Designing a nanobody against a PqqD family protein

The target was a PqqD family protein from Mycoplasmatota, and the sequence used may represent a single domain of it. The site lay where a strand, flanked by loops, met a helical surface.

Target sequence: MRIKEGYILKDVANQYVVVPIGNEAINFNGMLRLNKTAKLLFEALLEEQEIEDLILLLKENYDISEEDALRDVKDFLTVLESKNILL

Starting nanobody: EVQLQASGGGFVQPGGSLRLSCAASGATGSPDSAGWFRQAPGKEREFVSAIRLSGRTTHYYADSVKGRFTISRDNSKNTVYLQMNSLRAEDTATYYCAWTYRLSRQVEETYWGQGTQVTVSS

Backbone model:
Amino acid sequence: MRIKEGYILKDVANQYVVVPIGNEAINFNGMLRLNKTAKLLFEALLEEQEIEDLILLLKENYDISEEDALRDVKDFLTVLESKNILL
Amino acid sequence: EVQLQASGGGFVQPGGSLRLSCAASGATGSPDSAGWFRQAPGKEREFVSAIRLSGRTTHYYADSVKGRFTISRDNSKNTVYLQMNSLRAEDTATYYCAWTYRLSRQVEETYWGQGTQVTVSS
Repeated sequence: MRIKEGYILKDVANQYVVVPIGNEAINFNGMLRLNKTAKLLFEALLEEQEIEDLILLLKENYDISEEDALRDVKDFLTVLESKNILL
Repeated sequence: EVQLQASGGGFVQPGGSLRLSCAASGATGSPDSAGWFRQAPGKEREFVSAIRLSGRTTHYYADSVKGRFTISRDNSKNTVYLQMNSLRAEDTATYYCAWTYRLSRQVEETYWGQGTQVTVSS
């Protein structure tokens, strides 16, 4: 799974904001603000990823259980799917 | 999708008052906060006021409007208001409302209204 072309991540005043550009701006009239965990997952998803890759990424960057990492990954993917941002 | 309708702008003399309204509809989640921003021609958009809609209600104001503007809400109508008193020429701008919704613990989304013009002129 991977982020569609036409979404960029900006770090503005210590906030991580996803902005649609080009054709995606026609279909998406909002601005997402991400916390640090979501920012890390979003950046990884600019390239092809499996769920297991994202779980490992969180466990390597945070002191959390695999169960908590899986929940955070699934919650984030659900948001991206609901906004039609994933390929 | 969330739709924001901003209204209440107009022409007023210095020292006058206006009340702006911003109604939200089509929401699929609970709002976290709402607020007002303004932009005069040739200037950057600037913060005016905000209200926290989740948890404890908190009111925020830019220094330039404190004591003159009051933000409030009516949750039964999904509407926030900006009461603008003692208006000055420098308050002339297009006023934009914004509503922020929490999608998850990790992600928030902000929607913007179309704007309403406020003109303060003698």

Residues are numbered sequentially along each chain, not by an antibody scheme. All structures and outcomes here are predictions, with no affinity measurements behind them.

The starting nanobody bound through CDR3 in the model. Its Gln106, Glu108 and Thr110 formed backbone hydrogen bonds with target Asn35, Arg33 and Met31, running alongside the target's strand. Between them, binder Val107 sat against target Leu32, Leu34, Phe76 and Val79, while binder Arg105, Glu108 and Glu109 made salt bridges to target Asp72, Arg33 and Lys83, respectively. Each candidate was built on the best design so far and compared with it. Mutations always refer to the binder.

1. G29F + T110I was predicted to boost binding. In CDR3, Ile110 kept the threonine's backbone hydrogen bond to target Met31 and added packing against target Arg33, whose long aliphatic stem suits a nonpolar neighbor. Binder Glu109 also came to rest on target Phe28. Position 29, in CDR1, made no lasting contact as either glycine or phenylalanine. The isoleucine offered the more visible explanation, but the two were not separated, and both were carried forward.

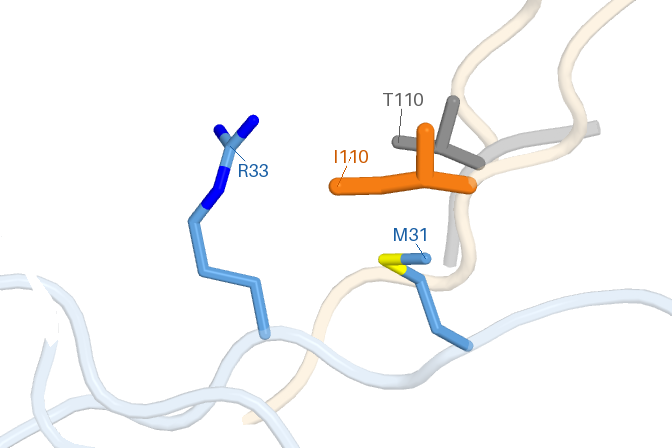
T110I beside target Met31 and Arg33, with the old side chain gray, the new one orange and target residues blue. Throughout, dashed lines are the polar contacts of just the one model drawn; the description keeps to bonds found in a majority of the models.

2. L103E + Y111Q ranked worse. Glu103 retained the leucine's packing on target Val79 and Lys83 and even added a salt bridge to the lysine. At the far end of CDR3, however, Tyr111 had lain against target Phe28, Asn29 and Gly30, and glutamine only grazed the last two. A backbone hydrogen bond from binder Val2 to target Asn29 also disappeared. The new charge pair evidently did not make up for losing the ring, placing a carboxylate beside a valine, or both.

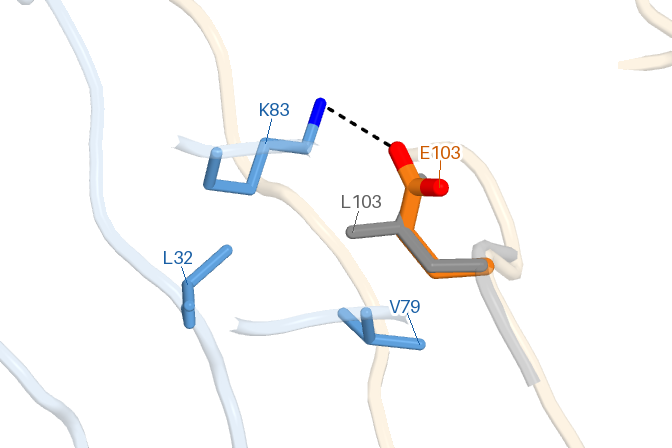
L103E with target Leu32, Val79 and Lys83.

3. With L103S + Y111M, the predicted effect was negative. The short Ser103 still reached target Val79 but not Lys83, and Met111 merely brushed the loop on which the tyrosine had rested. Binder Trp112 picked up contacts with target Asn29 and Gly30, and Gln106 with target Asp72, while the Val2 hydrogen bond and the packing of Glu109 on target Phe28 were lost. A flexible nonpolar chain seemed a poor stand-in for a flat ring, though the serine may have contributed.

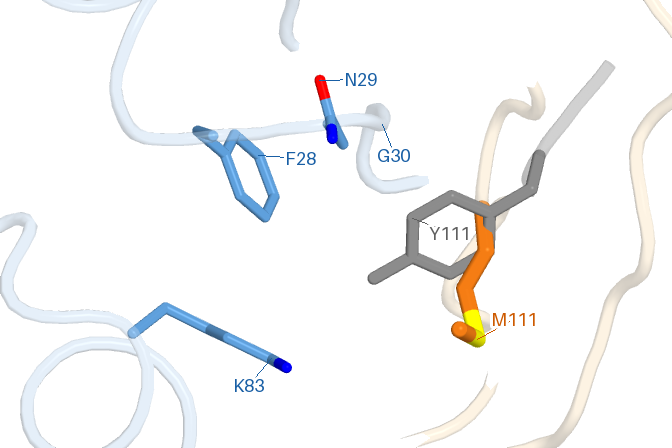
Y111M with target Phe28, Asn29, Gly30 and Lys83.

4. Q106D left predicted binding essentially unchanged. The glutamine had hydrogen-bonded to the backbone of target Asp72 and Phe76. Aspartate gave this up for a further hydrogen bond to target Asn35 and packing on Thr37, keeping the main-chain pairing with Asn35. It also brought a negative charge near target Asp72. Gains and costs apparently balanced, and the best design so far kept its glutamine.

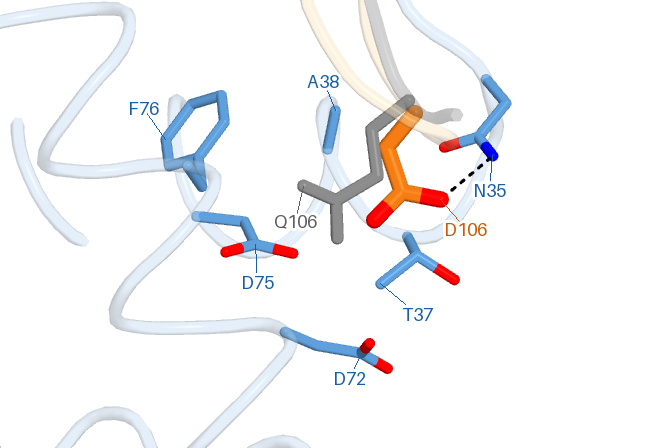
Q106D among target Asn35, Thr37, Asp72 and Phe76.

5. E108I was predicted to strengthen binding and was kept. It removed the salt bridge to target Arg33 while preserving both the backbone hydrogen bond and the packing on that residue; binder Ile110 no longer leaned on the arginine. An exposed salt bridge often contributes little, because water competes for both partners. Isoleucine is beta-branched, favors an extended backbone and can cover the arginine's stem, which probably mattered more here than charge.

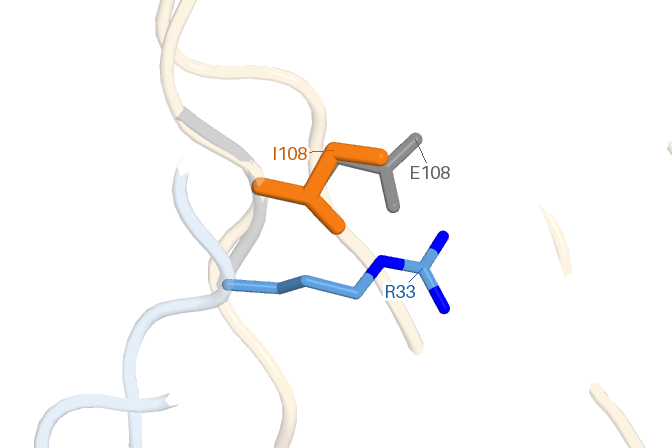
E108I next to target Arg33.

6. R105Q + Q106M + V107Y ranked far worse. No reliable pose emerged, so the new contacts could not be read. The mutations removed the arginine that paired with target Asp72, the amide that bonded to the helix backbone, and the valine nestled among target Leu32, Leu34, Phe76 and Val79. Crowding by the much larger tyrosine was a plausible cause, but not an isolated one.

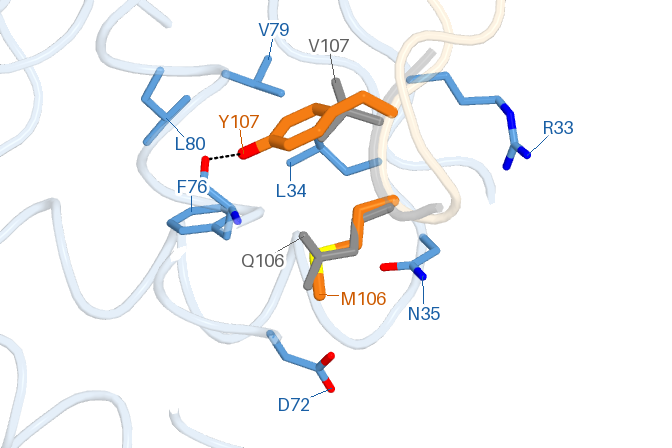
Q106M + V107Y with target Leu34, Asn35, Asp72, Phe76 and Val79.

7. I110L made the nanobody less likely to bind, by the model. Both isomers formed the same backbone hydrogen bond to target Met31, so the contacts did not explain the difference. Leucine branches one carbon farther from the backbone and has a weaker preference for strands, which might have made the pairing less favorable.

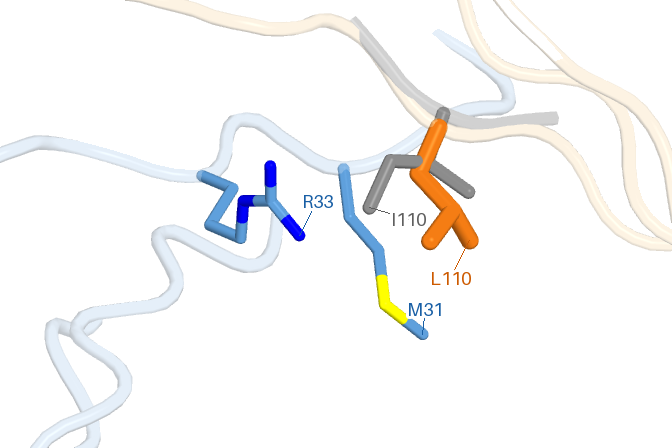
I110L near target Met31 and Arg33.

8. The predicted effect of Y101W + Q106D + E109V was positive, and all three were adopted. Val109 packed on target Phe28 and Leu32, as the glutamate had, but without the salt bridge to Lys83; that lysine now hydrogen-bonded to binder Tyr111. Asp106 again traded its bonds to the helix for one to target Asn35, and position 101 of CDR3 had no persistent contact before or after. Since Q106D alone had been neutral, the gain probably involved the other mutations. Taking a charge away from hydrophobic neighbors at 109 was one reasonable explanation.

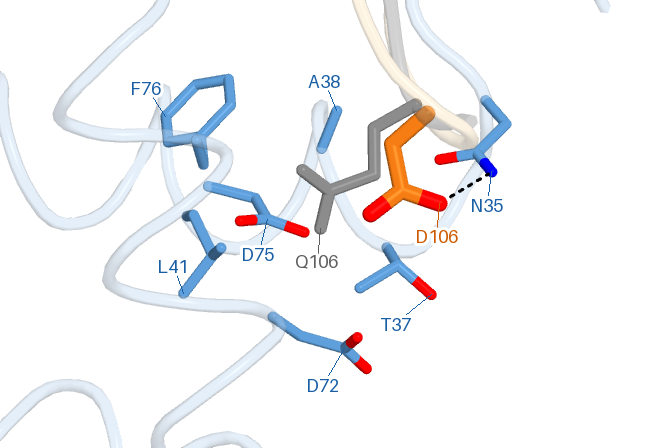
Q106D with target Asn35, Thr37, Asp72 and Phe76.

9. R105G + V107I was predicted to diminish binding. Glycine lost the arginine's salt bridge to target Asp72 and only skimmed Asn35, and it would also be expected to loosen the loop. Ile107 touched the same hydrophobic target residues as valine, so its extra carbon found no new partner. Either the missing arginine or a tighter fit at 107 could have been responsible.

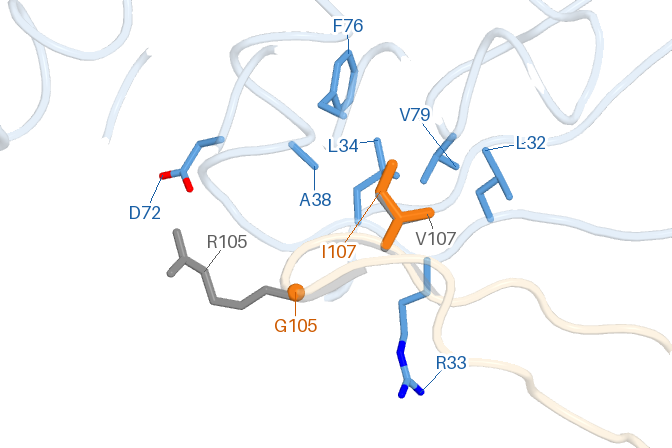
R105G + V107I with target Leu32, Leu34, Asp72, Phe76 and Val79.

10. S104M + I110V was much less likely to bind, by the model, and yielded no trustworthy complex. Ser104 had made only glancing contact with target Val79, while Ile110 had both paired with and packed on target Met31. Methionine may have been too bulky for that part of CDR3, or valine too short to cover Met31. The earlier contacts did not readily account for so large a drop.

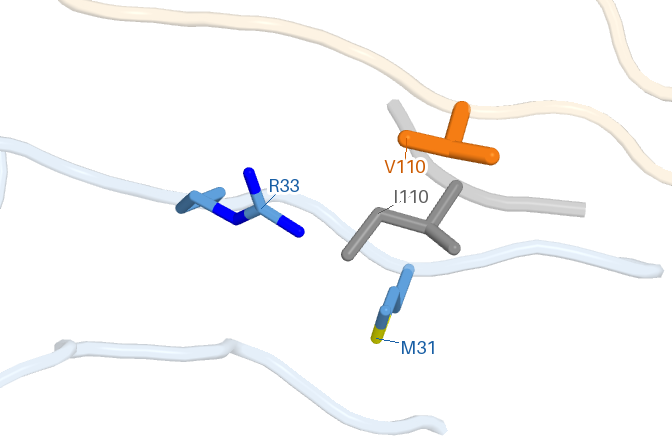
I110V with target Met31 and Arg33.

11. L53W + T57I ranked better and became the best design so far. Both positions lay in CDR2, and neither held a steady contact with the target before or after. An indirect effect on the nanobody's own loops was conceivable, but the interface offered no explanation.

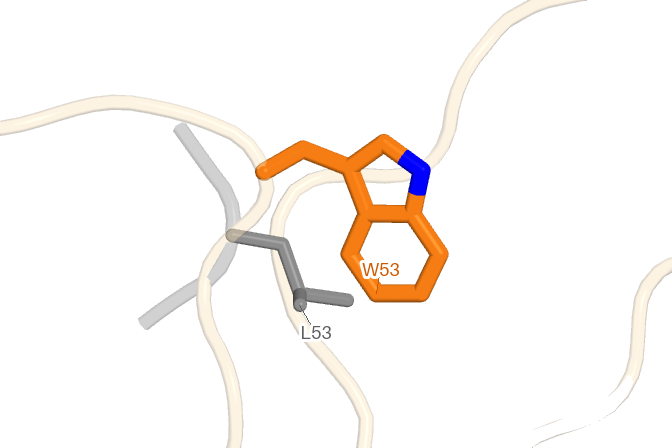
L53W, with no target residue close enough to be drawn.

12. L103W was predicted to weaken binding. Tryptophan packed on target Val79 just as leucine had, and the only addition was a contact between binder Val109 and target Lys83. The large indole gained no partner of its own, suggesting that this helical surface had little use for more bulk.

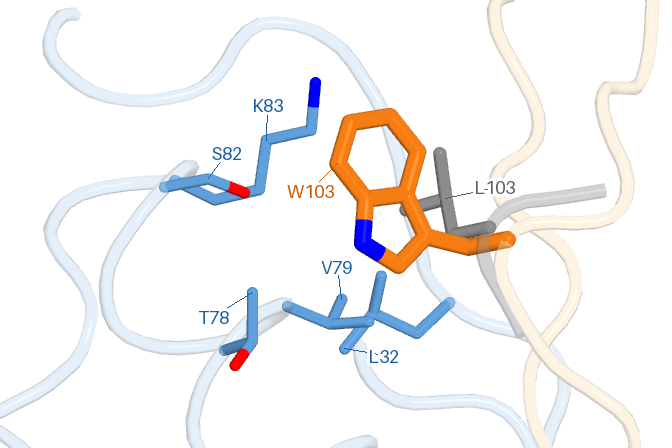
L103W with target Thr78, Val79, Ser82 and Lys83.

13. For D106E + V107Y, the predicted effect was strongly negative, and the binder could not be placed with confidence. Asp106 had fitted against target Asn35 and Thr37, and a longer acid might have disturbed that fit or come nearer to target Asp72. More suggestively, this candidate shared Tyr107 with candidate 6, which pointed again to limited room in the hydrophobic pocket.

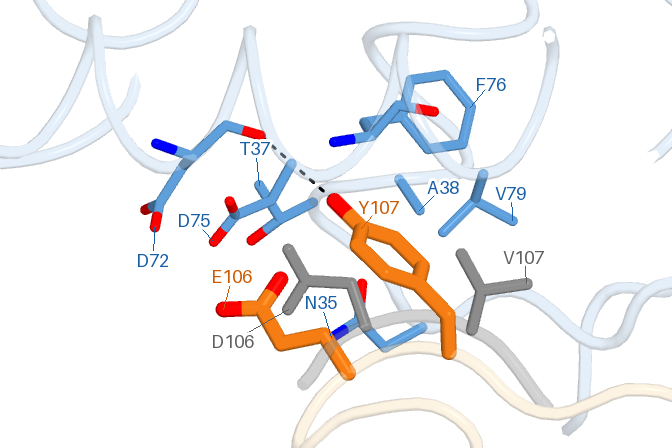
D106E + V107Y with target Asn35, Thr37, Asp72, Phe76 and Val79.

14. V109M + Y111L ranked worse. Met109 reproduced the valine's packing on target Phe28 and Leu32. Leu111 touched only target Asn29, giving up the tyrosine's contacts with Phe28 and Gly30 and its hydrogen bond to Lys83. The visible losses were thus at 111, where leucine offered neither a flat face nor a hydroxyl.

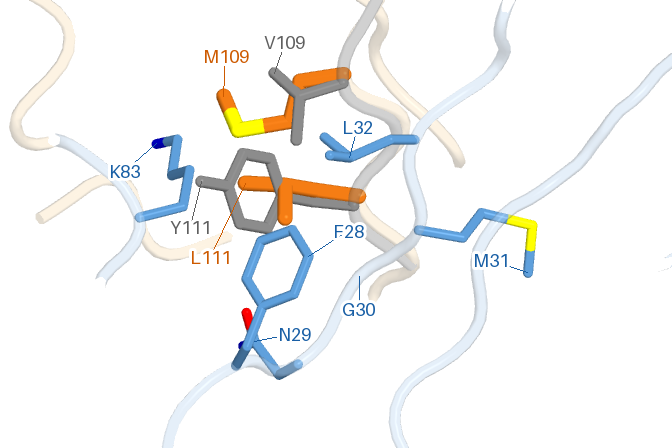
V109M + Y111L with target Phe28, Asn29, Gly30, Leu32 and Lys83.

15. L103N + V109L + Y111W was predicted to diminish binding sharply, leaving no dependable pose to inspect. Asparagine replaced the leucine that had covered target Val79, and the side chains at 109 and 111, which both adjoined target Phe28, grew together. They may have competed for space, and tryptophan also lacked the hydroxyl available to target Lys83. No single mutation could be blamed.

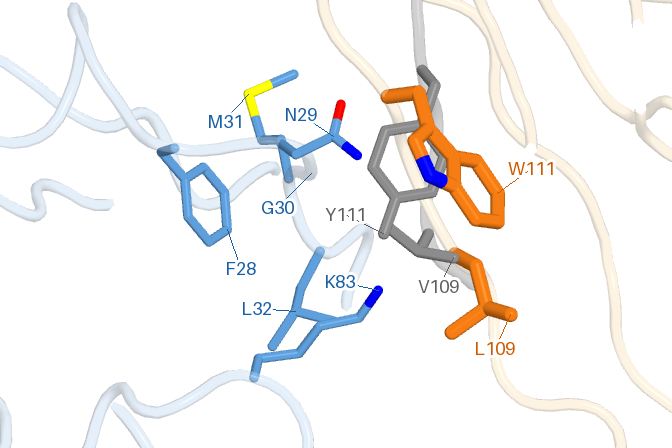
V109L + Y111W with target Phe28, Asn29, Gly30, Leu32 and Lys83.

16. V109A ranked about level with the best design so far, which retained valine. Alanine lost the packing on target Phe28 and came only into light contact with Met31 and Leu32. That this cost so little suggested that packing at 109 was dispensable. If E109V had helped in candidate 8, it more likely did so by removing the glutamate.

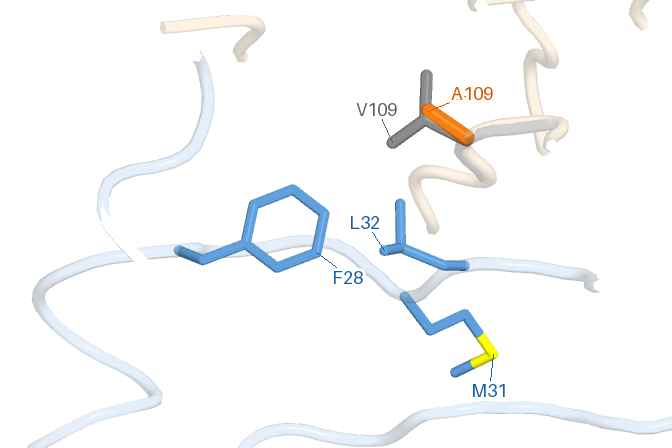
V109A with target Phe28, Met31 and Leu32.

17. Y111V was predicted to weaken binding. Valine scarcely reached target Asn29 and Gly30, and the contact with Phe28 and the hydrogen bond to Lys83 were gone. As a lone mutation, it isolated what the earlier combinations had suggested: the tyrosine mattered, probably because it could lie across the loop while extending a hydroxyl toward the helix.

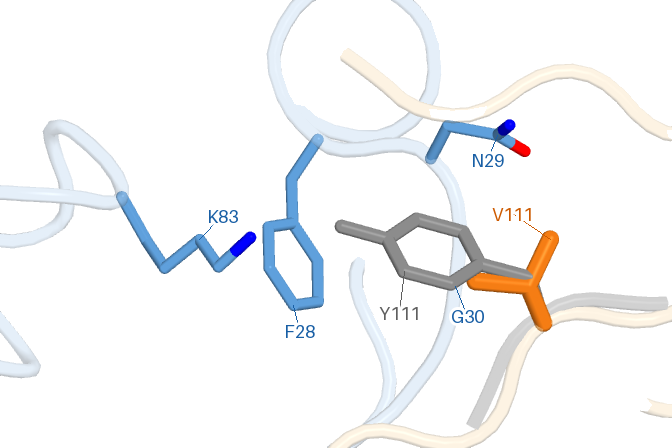
Y111V with target Phe28, Asn29, Gly30 and Lys83.

18. V107W + I108Q + I110K ranked much worse, and no convincing binding mode was found. It replaced beta-branched residues along the paired stretch all at once. Tryptophan probably overfilled the valine's pocket, while glutamine and lysine put polar groups where isoleucines had packed on target Arg33 and Met31. The lysine might also have been repelled by that arginine.

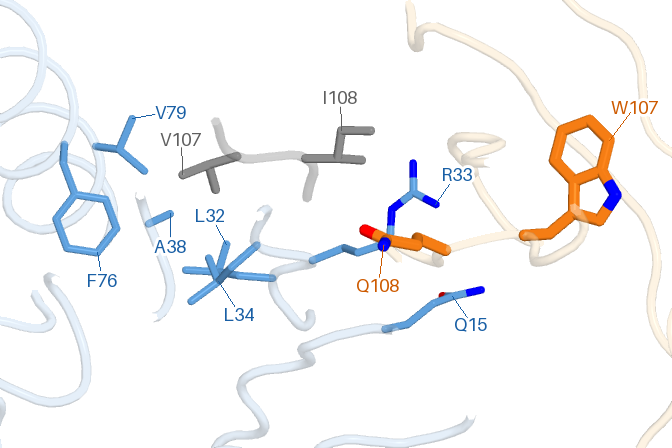
V107W + I108Q laid onto the earlier design's pose, with target Leu32, Arg33, Leu34, Phe76 and Val79.

19. S104G + I108D made binding less likely, by the model. Gly104 lost the serine's marginal contact with target Val79. Asp108 kept the backbone hydrogen bond to target Arg33 and formed a salt bridge with it, but no longer packed against it. This agreed with candidate 5, where isoleucine outranked an acid, although extra flexibility from the glycine could also have played a part.

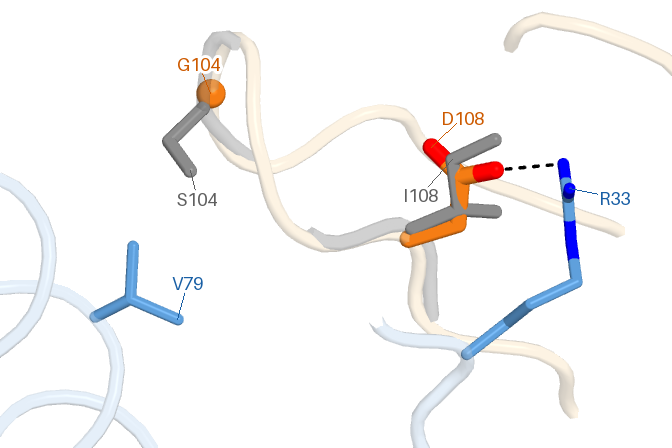
S104G + I108D with target Arg33 and Val79.

The best design overall was candidate 11, carrying G29F + L53W + T57I + Y101W + Q106D + E108I + E109V + T110I. It ranked far better than the starting nanobody, and its interface was predicted with confidence.

Final nanobody: EVQLQASGGGFVQPGGSLRLSCAASGATFSPDSAGWFRQAPGKEREFVSAIRWSGRITHYYADSVKGRFTISRDNSKNTVYLQMNSLRAEDTATYYCAWTWRLSRDVIVIYWGQGTQVTVSS

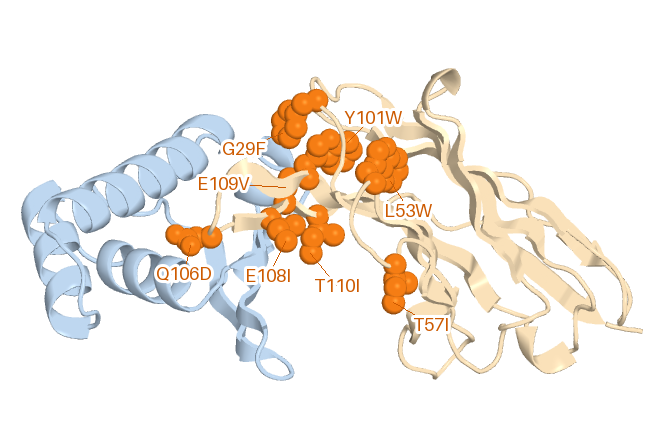
The final complex, with the target pale blue, the binder pale orange and side chains that differ from the start shown as orange spheres.

For this target, the predictions favored an extended CDR3 whose positions 106, 108 and 110 paired through the backbone with target Asn35, Arg33 and Met31. Isoleucine was preferred at 108, over a salt-bridging acid, and at 110, over leucine. Position 106 accepted either glutamine or aspartate. The best designs held valine at 107 in the pocket of target Leu32, Leu34, Phe76 and Val79, a small nonpolar residue sufficed at 109, and tyrosine at 111 spanned the target's Phe28 to Gly30 loop and Lys83. Leu103, against target Val79, and the neighboring Ser104 and Arg105 were never improved upon, although the arginine's salt bridge to target Asp72 was not seen in the final model.

The predictions argued against aromatic bulk at 107, which accompanied a large loss whenever it appeared, though always alongside other mutations. They also disfavored tryptophan at 103, replacing the tyrosine at 111, and giving up nonpolar packing for the sake of a surface salt bridge.